Biochemist: The target is CutC, a PF03932 family protein from Histophilus somni, and the starting design is a 75-residue minibinder.

Target sequence: MDIEICIDNIESALIAQNSGADRLEVCGCLALGGVTPPYSLIKTVLDVCNIPCYVMIRPRSGDFLFNAHEIKMMEQDIHIAKQLGAQGVVIGALTENGEIDLSICHRLISAAEGLGVTFHRAFDLCSDPYHGLEQLIELGCERVLTSGQQRTAFEGRYVLKTLVQQAKGRIKIMAGAGVNPNNALELVKISKVDELHLSAKTFRQSSMKGNSSVTMGNKAEDDYKIWTTDRNQIIAIKKLFQE

Starting design: SSSEKIKEFRRILKFLQKKFERAKRLFRREGNSEVAERLRNKLRELLEEYGGEDPELREQAEELLREVEAVLAEQ

Folding the sequences together gives this model.
């Protein structure tokens, strides 16, 4: 069972690799669901890690209805990831009607020539996931990251099962959202998904002293937490599938 | 343990071996040495940390390193 860990800082990347992750999804701002990471994070992860790295291509938080400037940014960011030597990219674009935007996706996949391509959880907003799956296969996507269109992958486990059966190995089905050591085994037994995706999120307290009303973000207490990868979740999940 | 180190050596070497063709293409077609130079540096680090663990894996890593260095020398 391959385990993908999403990370948005170098400390997390090293923890994930050293805990047995099979692949990294490199993002910025996981608190926003993940956006395109800065160049220096991509380069540093590629420099210090020895597992496959897929780069999130998402120019902003919010919906997946991208304008011409945003599409150009996404093409440029794919080119940067390719030039740095990333193994793949993570994309997703939709129409207003909840269909996969084939025009945008063809452009992005063309830009990603020679790279692996994951279609992310924009898939969970598709109006028809079963038709959408065939579209992703036709586009040449290597995998789709999906929760079975539910808040968590475990809740979506029967939709995931149907997607796996429909895929017939033509595309990998990767389960994500709320995957943890307590549900991973049952999730895989029911759905037969090919891979698992999780943030394995925890935090450490900052050693920065003081307590100020000044905030950089939403809450002052968040300025004293460093969100990182929980090594124990990764180790526990890997042990479940070592047989 | 020595068994775990050999397993890790093999895993990393296999990962680096998969990068060679792209490293070569980027250098030859686009003049982009970034990936080839990274591959060279990682092979040197691999040999320094794990090179004493398995003679066969050491030889394979040394051969790949020679190939990468030959590509970088193609100016």
């Amino acid at each position: 069972m391959d385990i993908e860990i999403c990370i948005d800082n170098i400390e997390s990347a090293l923890i994930a690799q050293n805990s047995g992750a099979d692949r990294l999804e490199v993002c910025g701002c996981l608190a926003l669901g993940g956006v395109t990471p800065p160049y220096s994070l991509i380069k540093t992860v590629l420099d210090v890690c020895n597992i496959p790295c897929y780069v999130m291509i998402r120019p902003r938080s919010g919906d997946f209805l991208f304008n011409a400037h945003e599409i150009k940014m996404m093409e440029q960011d794919i080119h940067i990831a390719k030039q740095l030597g990333a193994q793949g990219v993570v994309i997703g674009a939709l129409t207003e009607n909840g269909e996969i935007d084939l025009s945008i996706c063809h452009r992005l996949i063309s830009a990603a020539e020679g790279l692996g391509v994951t279609f992310h959880r924009a898939f969970d907003l598709c109006s028809d996931p079963y038709h959408g799956l065939e579209q992703l296969i036709e586009l040449g996507c290597e995998r789709v990251l999906t929760s079975g269109q539910q808040r968590t992958a475990f809740e979506g486990r029967y939709v995931l099962k149907t997607l796996v059966q429909q895929a017939k190995g033509r595309i990998k089905i990767m389960a994500g959202a709320g995957v943890n050591p307590n549900n991973a085994l049952e999730l895989v037994k029911i759905s037969k998904v090919d891979e698992l995706h999780l943030s394995a999120k925890t935090f450490r307290q900052s050693s920065m002293k003081g307590n100020s009303s000044v905030t950089m973000g939403n809450k002052a207490e968040d300025d004293y937490k460093i969100w990182t990868t929980d090594r124990n979740q990764i180790i526990a999940i890997k042990k479940l599938f070592q047989e | 343990s020595s068994s775990e180190k050999i397993k890790e050596f093999r895993r990393i070497l296999k990962f680096l071996q998969k990068k060679f063709e792209r490293a070569k293409r980027l250098f030859r077609r686009e003049g982009n040495s970034e990936v080839a130079e990274r591959l060279r540096n990682k092979l040197r680090e691999l040999l320094e940390e794990y090179g004493g663990e398995d003679p066969e894996l050491r030889e394979q890593a040394e051969e790949l390193l020679r190939e990468v260095e030959a590509v970088l020398a193609e100016q």

How does the binder sit?

Structural biologist: Every structure and binding effect here is a computed estimate, untested by experiment. From the binder's first helix, Arg11, Ile12 and Phe15 meet the target loop around Asn50, while Arg22 reaches the backbone of target Ala86 and Gly114. Binder Glu30 and Asn32 hydrogen-bond to target Gln83. From the second helix, Glu34, Arg38 and Lys42 line the target stretch from Lys43 to Asn50.

Biochemist: Each step makes one swap in the best design so far, which we call the reference. Is binding lost with binder Phe15 to Ile?

Structural biologist: Yes, predicted binding declines sharply. The ring lies against target Asn50, Ile51, Pro52 and Gln87, whereas isoleucine keeps only Ile51. Binder Arg11 and Ile12 also lose hold of Asn50. A smaller, branched side chain apparently cannot cover this patch.

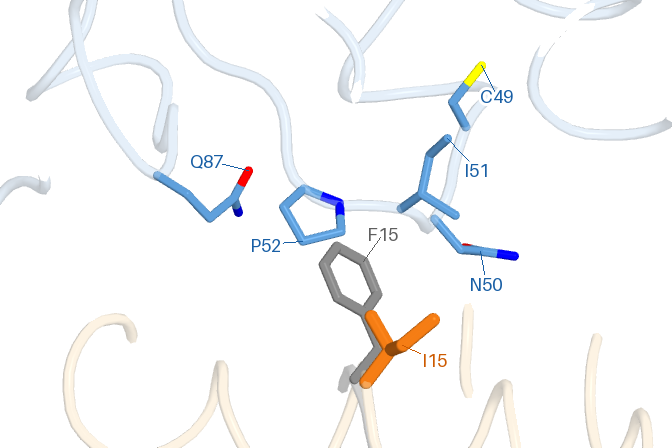
Phe15 to Ile, with the old side chain gray, the new one orange, and target Asn50, Ile51, Pro52 and Gln87 blue. Each close-up shows one of several predicted models, with close polar atoms joined by dashes; some don't hold up in repeat predictions, and the text doesn't count them.

Biochemist: Predict the consequence of Glu34 to Asp for target engagement.

Structural biologist: Probably weaker engagement. Glutamate forms a salt bridge with target Lys43, although it sits near the like-charged Asp47. The shorter aspartate makes no lasting contact, so it seems to keep the negative charge without the compensation.

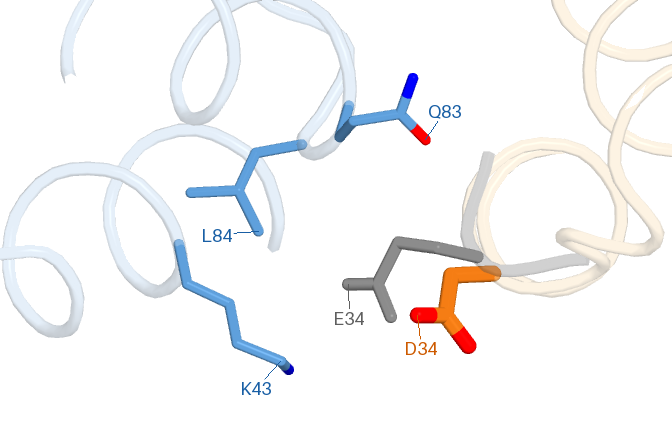
Glu34 to Asp, with target Lys43, Gln83 and Leu84.

Biochemist: Should Val35 to His be considered a downgrade from the reference?

Structural biologist: Yes, a large predicted downgrade. This second-helix valine just brushes target Gln83, Leu84 and Gly85. With histidine, the binder cannot be placed reliably, perhaps because a polar ring does not fit there.

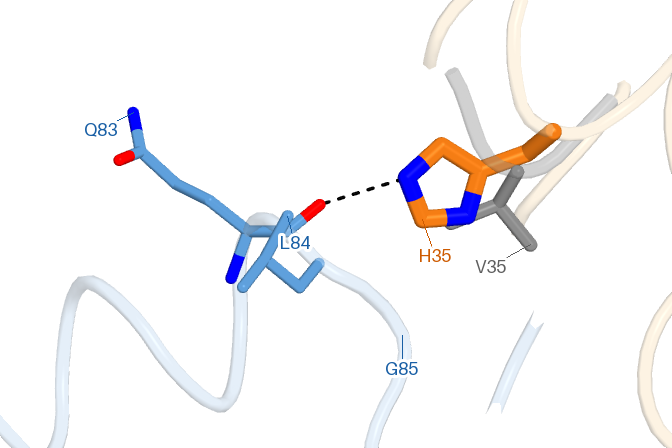
Val35 to His, with target Gln83, Leu84 and Gly85.

Biochemist: Suppose someone swaps Arg38 to Val. Is that an upgrade?

Structural biologist: No, a large downgrade in modelled binding. Arginine rests against target Leu46, forms a salt bridge with Asp47 and hydrogen-bonds to the Leu84 backbone. Valine only grazes Leu46 and Asp47, presumably lacking both the reach and the charge.

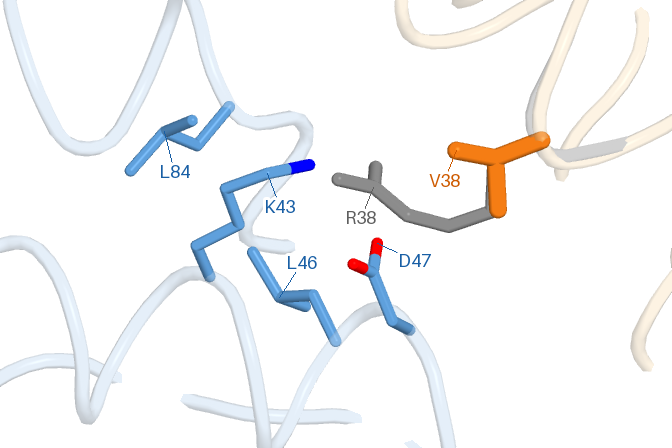
Arg38 to Val, with target Leu46, Asp47 and Leu84.

Biochemist: Briefly, what is the expected effect of Lys42 to Asn?

Structural biologist: It is expected to diminish binding greatly. Lysine hydrogen-bonds to target Asn50 and the backbone of Leu46 and Cys49, while lying against Asp47. The variant has no dependable placement; asparagine may be too short to bridge those groups.

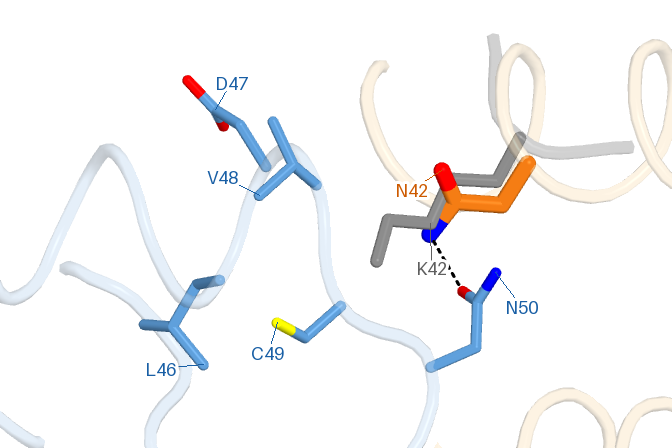
Lys42 to Asn, with target Leu46, Asp47, Cys49 and Asn50.

Biochemist: Does Arg29 to Glu help or hurt?

Structural biologist: It hurts predicted binding. Neither residue at this first-helix position holds on to the target. Contacts shift elsewhere, with binder Lys42 leaving target Asp47 and binder Arg22 gaining Lys82, but they do not clearly explain the cost of reversing this charge.

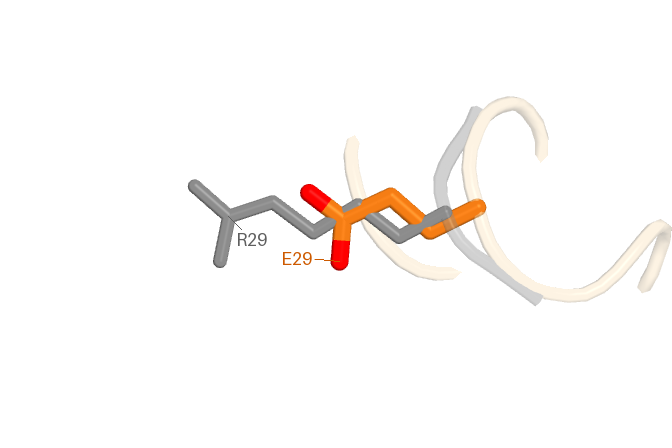
Arg29 to Glu, with no target residue near enough to draw.

Biochemist: Is binding lost with Arg11 to Leu?

Structural biologist: Yes, computed binding declines steeply. Leucine cannot make arginine's hydrogen bond to the target Asn50 backbone, and binder Glu30 and Asn32 lose bonds to target Gln83. The swap also removes a positive charge, so the cause is ambiguous.

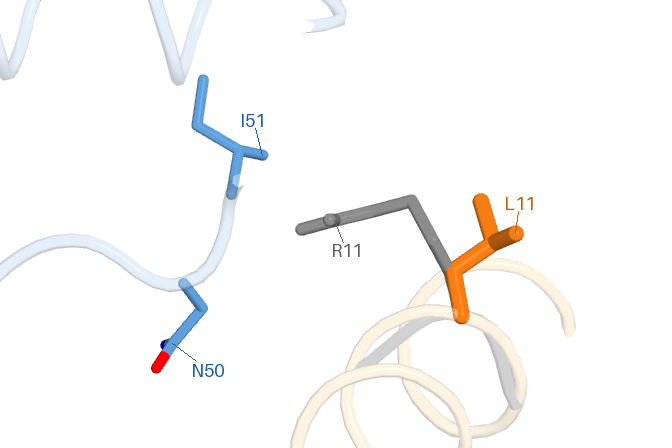
Arg11 to Leu, with target Asn50 and Ile51.

Biochemist: What do you predict for engagement with Glu34 to Ile?

Structural biologist: Probably stronger engagement, and this becomes the reference. The salt bridge to target Lys43 gives way to light contact with Tyr39, Gln83 and Leu84. My inference is that shedding a negative charge beside target Asp47 is worth more than that bridge.

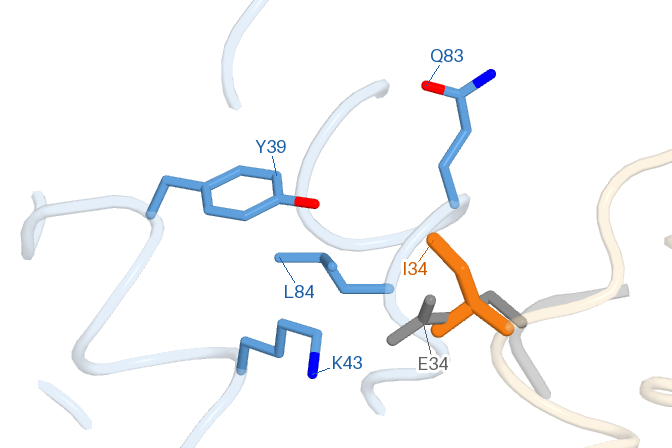
Glu34 to Ile, with target Tyr39, Lys43, Gln83 and Leu84.

Biochemist: Does Glu30 to His count as a downgrade?

Structural biologist: Yes, a severe one in the prediction. In this reference the glutamate only skims target Gln83, yet histidine leaves the binder's position uncertain. So slight a contact does not explain so large an effect.

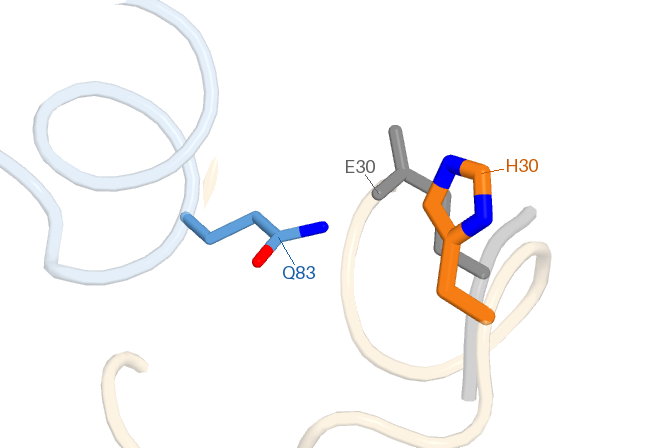
Glu30 to His, with target Gln83.

Biochemist: Suppose the swap is Phe15 to Ser. Would that be an upgrade?

Structural biologist: No, a large predicted downgrade. The ring that covers target Asn50, Ile51, Pro52 and Gln87 is gone, and no trustworthy arrangement emerges. Together with the isoleucine result, this suggests that the patch needs a broad nonpolar face.

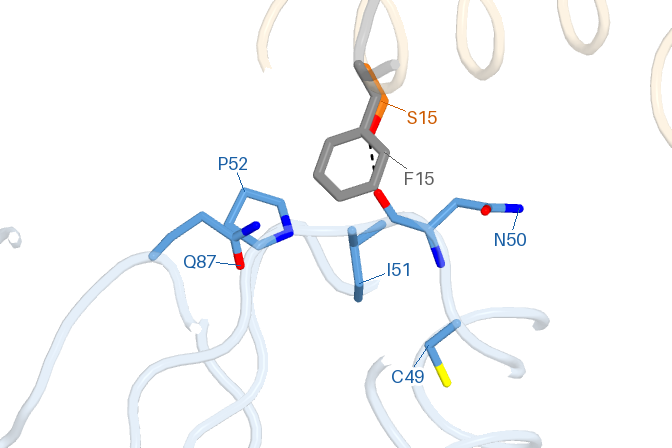
Phe15 to Ser, with target Asn50, Ile51, Pro52 and Gln87.

Biochemist: In short, what should Ile34 to Met do to binding?

Structural biologist: It is expected to have essentially no effect, so isoleucine stays. Methionine settles against target Lys43 and Leu84, where isoleucine's contacts are glancing, and binder Arg22 shifts from target Gly114 toward Lys82 and Gly85. Closer packing brings no evident net benefit.

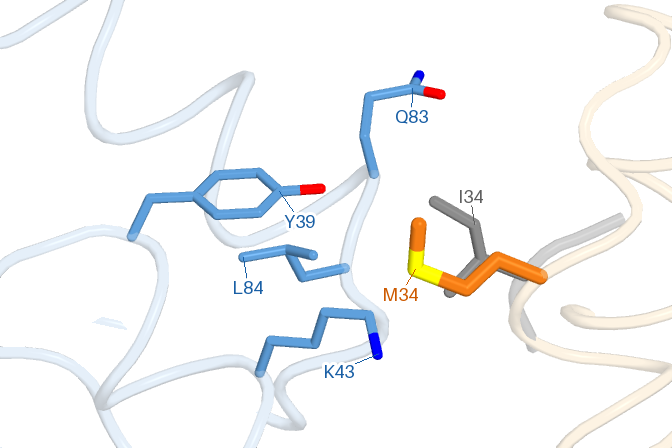
Ile34 to Met, with target Tyr39, Lys43, Gln83 and Leu84.

Biochemist: Does Arg38 to Gln help or hurt?

Structural biologist: It hurts modelled binding, though less than valine does. Glutamine keeps the bond to the target Leu84 backbone, but loses the Leu46 packing and offers Asp47 a hydrogen bond in place of a salt bridge. A neutral amide seems to do only part of arginine's job.

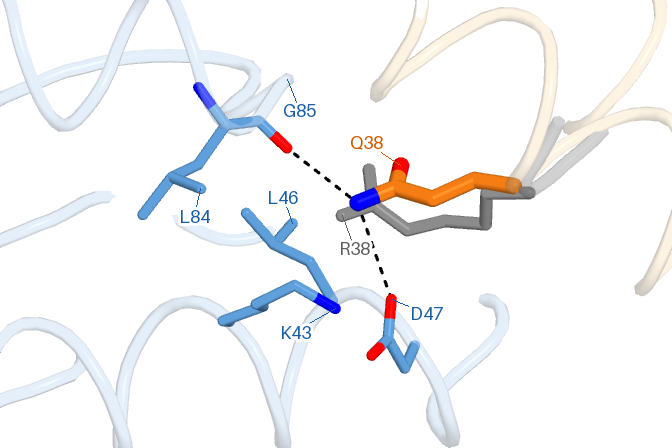
Arg38 to Gln, with target Leu46, Asp47 and Leu84.

Biochemist: Is binding lost with Arg22 to Gln?

Structural biologist: No, a slight gain is predicted, and Gln22 joins Ile34 in the reference. Glutamine keeps the backbone bond to target Ala86, gives up the one to Gly114 and nestles against Gly85. Binder Lys19 also gains a bond to the Gly85 backbone. The shorter side chain may fit this loop a little better.

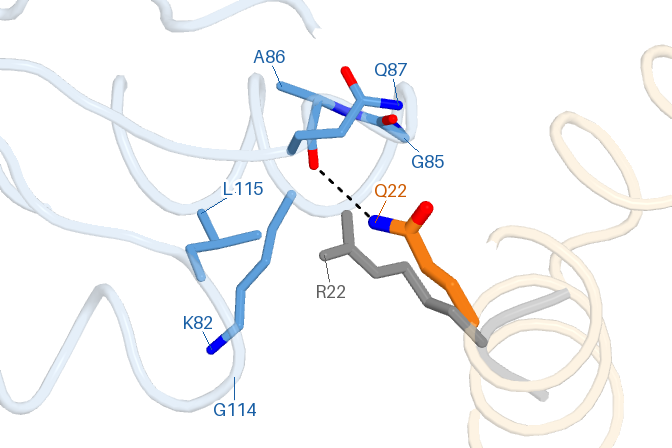
Arg22 to Gln, with target Gly85, Ala86 and Gly114.

Biochemist: Predict how Leu26 to Tyr affects engagement.

Structural biologist: Probably much weaker engagement. This first-helix leucine sits lightly by target Lys82 and Gln83. Tyrosine reaches the Glu113 backbone, but binder Gln22 loses target Gly85 and Ala86, and binder Ile12 loses Asn50. The bulkier ring may gain its hydrogen bond by displacing the helix.

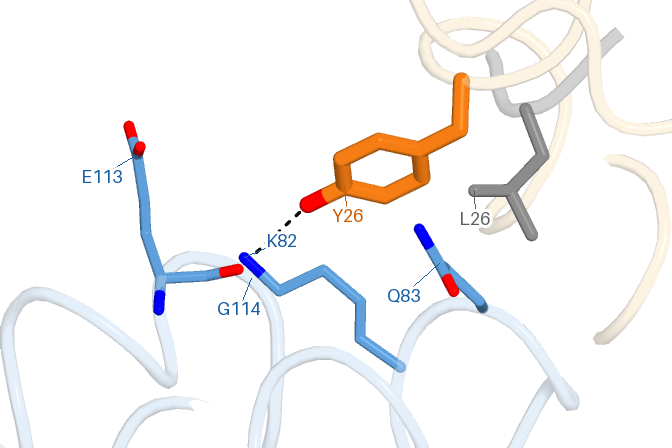
Leu26 to Tyr, with target Lys82, Gln83 and Glu113.

Biochemist: Should we regard Ile34 to Tyr as a downgrade?

Structural biologist: No, essentially a lateral move in the prediction, so isoleucine remains. In place of faint contact with target Gln83 and Leu84, tyrosine hydrogen-bonds to Lys43 and Asp47 and leans on Lys43 and Leu84. As with methionine, being uncharged appears to matter more than adding contacts.

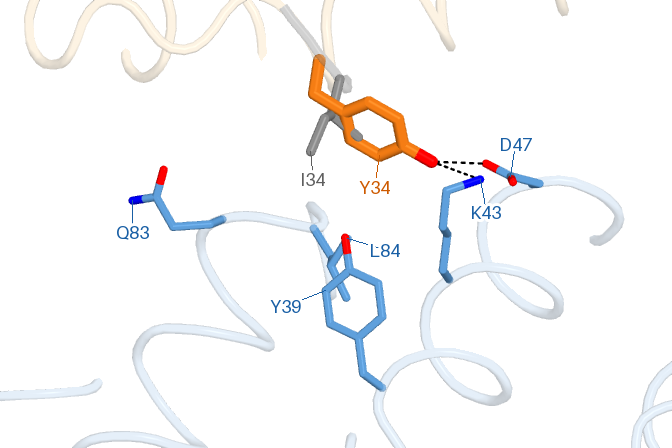
Ile34 to Tyr, with target Lys43, Asp47 and Leu84.

Biochemist: Suppose someone swaps Asn32 to Thr. Is that an upgrade?

Structural biologist: No, more of a wash for predicted binding, and asparagine stays. This binder loop residue trades a hydrogen bond to the backbone of target Gln83 for one to its side chain. Either small polar residue seems to serve.

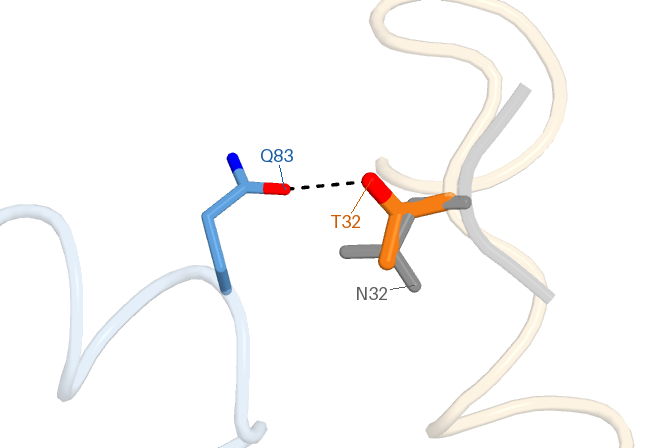
Asn32 to Thr, with target Gln83.

Biochemist: What is the expected effect of Val35 to His on the current reference?

Structural biologist: It is again expected to diminish binding greatly. Valine still lies at the edge of target Gln83, Leu84 and Gly85, and histidine again leaves the binding arrangement in doubt. Having Ile34 and Gln22 does not rescue it.

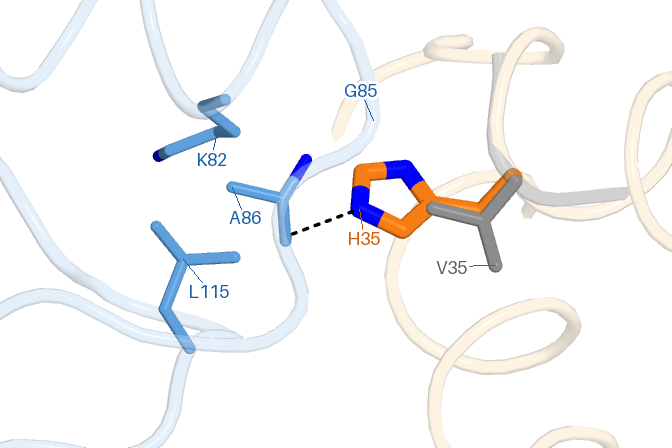
Val35 to His, with the old binder overlaid on the new pose beside target Lys82, Gly85, Ala86 and Leu115.

Biochemist: Does Lys19 to Gln help or hurt?

Structural biologist: It helps predicted binding, and Gln19 enters the reference. This first-helix lysine bonds to the backbone of target Gly85, whereas glutamine merely grazes Gln87. The contacts do not account for the gain.

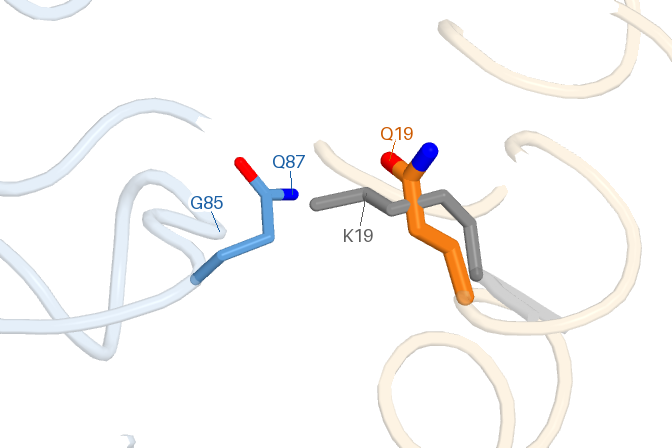
Lys19 to Gln, with target Gly85 and Gln87.

Biochemist: Is binding lost with Arg11 to Lys?

Structural biologist: No, it is predicted to be preserved, and arginine stays. Lysine drops the bond to the target Asn50 backbone, while binder Arg38 gains one to the Leu46 backbone and binder Lys42 settles against Asn50. Since leucine loses the same bond and fares far worse, charge or polarity may be what counts.

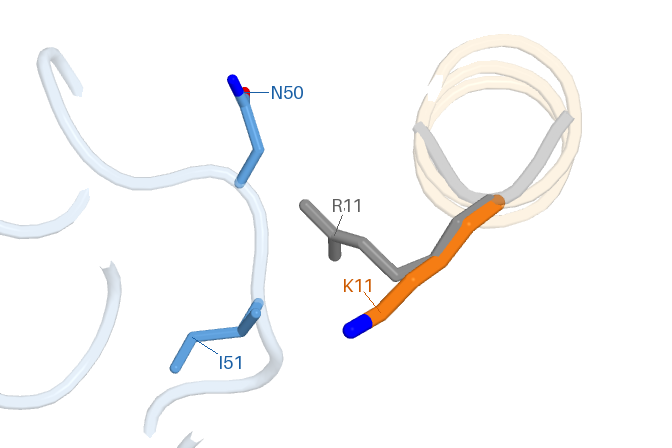
Arg11 to Lys, with target Asn50 and Ile51.

Biochemist: Which design comes out best overall?

Structural biologist: The one carrying Glu34 to Ile, Arg22 to Gln and Lys19 to Gln. It is predicted to bind far better than the start, with a confidently modelled interface.

Final design: SSSEKIKEFRRILKFLQKQFEQAKRLFRREGNSIVAERLRNKLRELLEEYGGEDPELREQAEELLREVEAVLAEQ

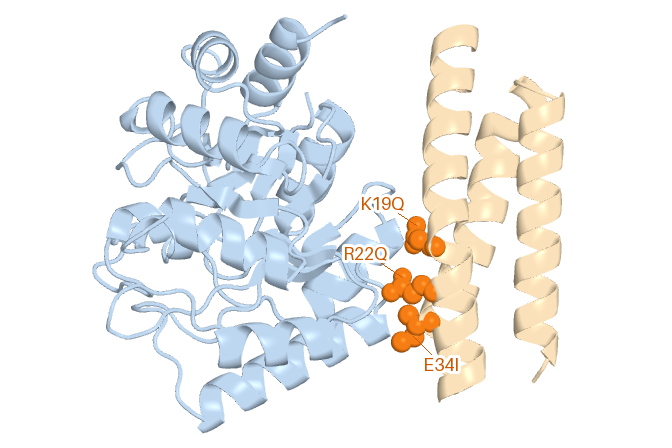
The final complex, with the target pale blue, the binder pale orange and the side chains that differ from the start as orange spheres.

Biochemist: What does this target want from a binder?

Structural biologist: The predictions favor an interface carried by binder Phe15, Arg38 and Lys42. That means a broad ring at 15 for the target loop from Asn50 to Pro52, and long, positive side chains at 38 and 42 to reach Asp47 and the target's backbone. Every shorter replacement tried at these positions lowers modelled binding.

Around that core, they favor an uncharged residue at binder position 34, where isoleucine, methionine and tyrosine do about equally well, and glutamine at 19 and, slightly, at 22. Position 11 accepts arginine or lysine, and 32 accepts asparagine or threonine.

They argue against an acid at 29 or 34, leucine at 11, tyrosine at 26 and histidine at 30 or 35. Even a position with little target contact can be sensitive, and an added hydrogen bond does not by itself promise stronger predicted binding.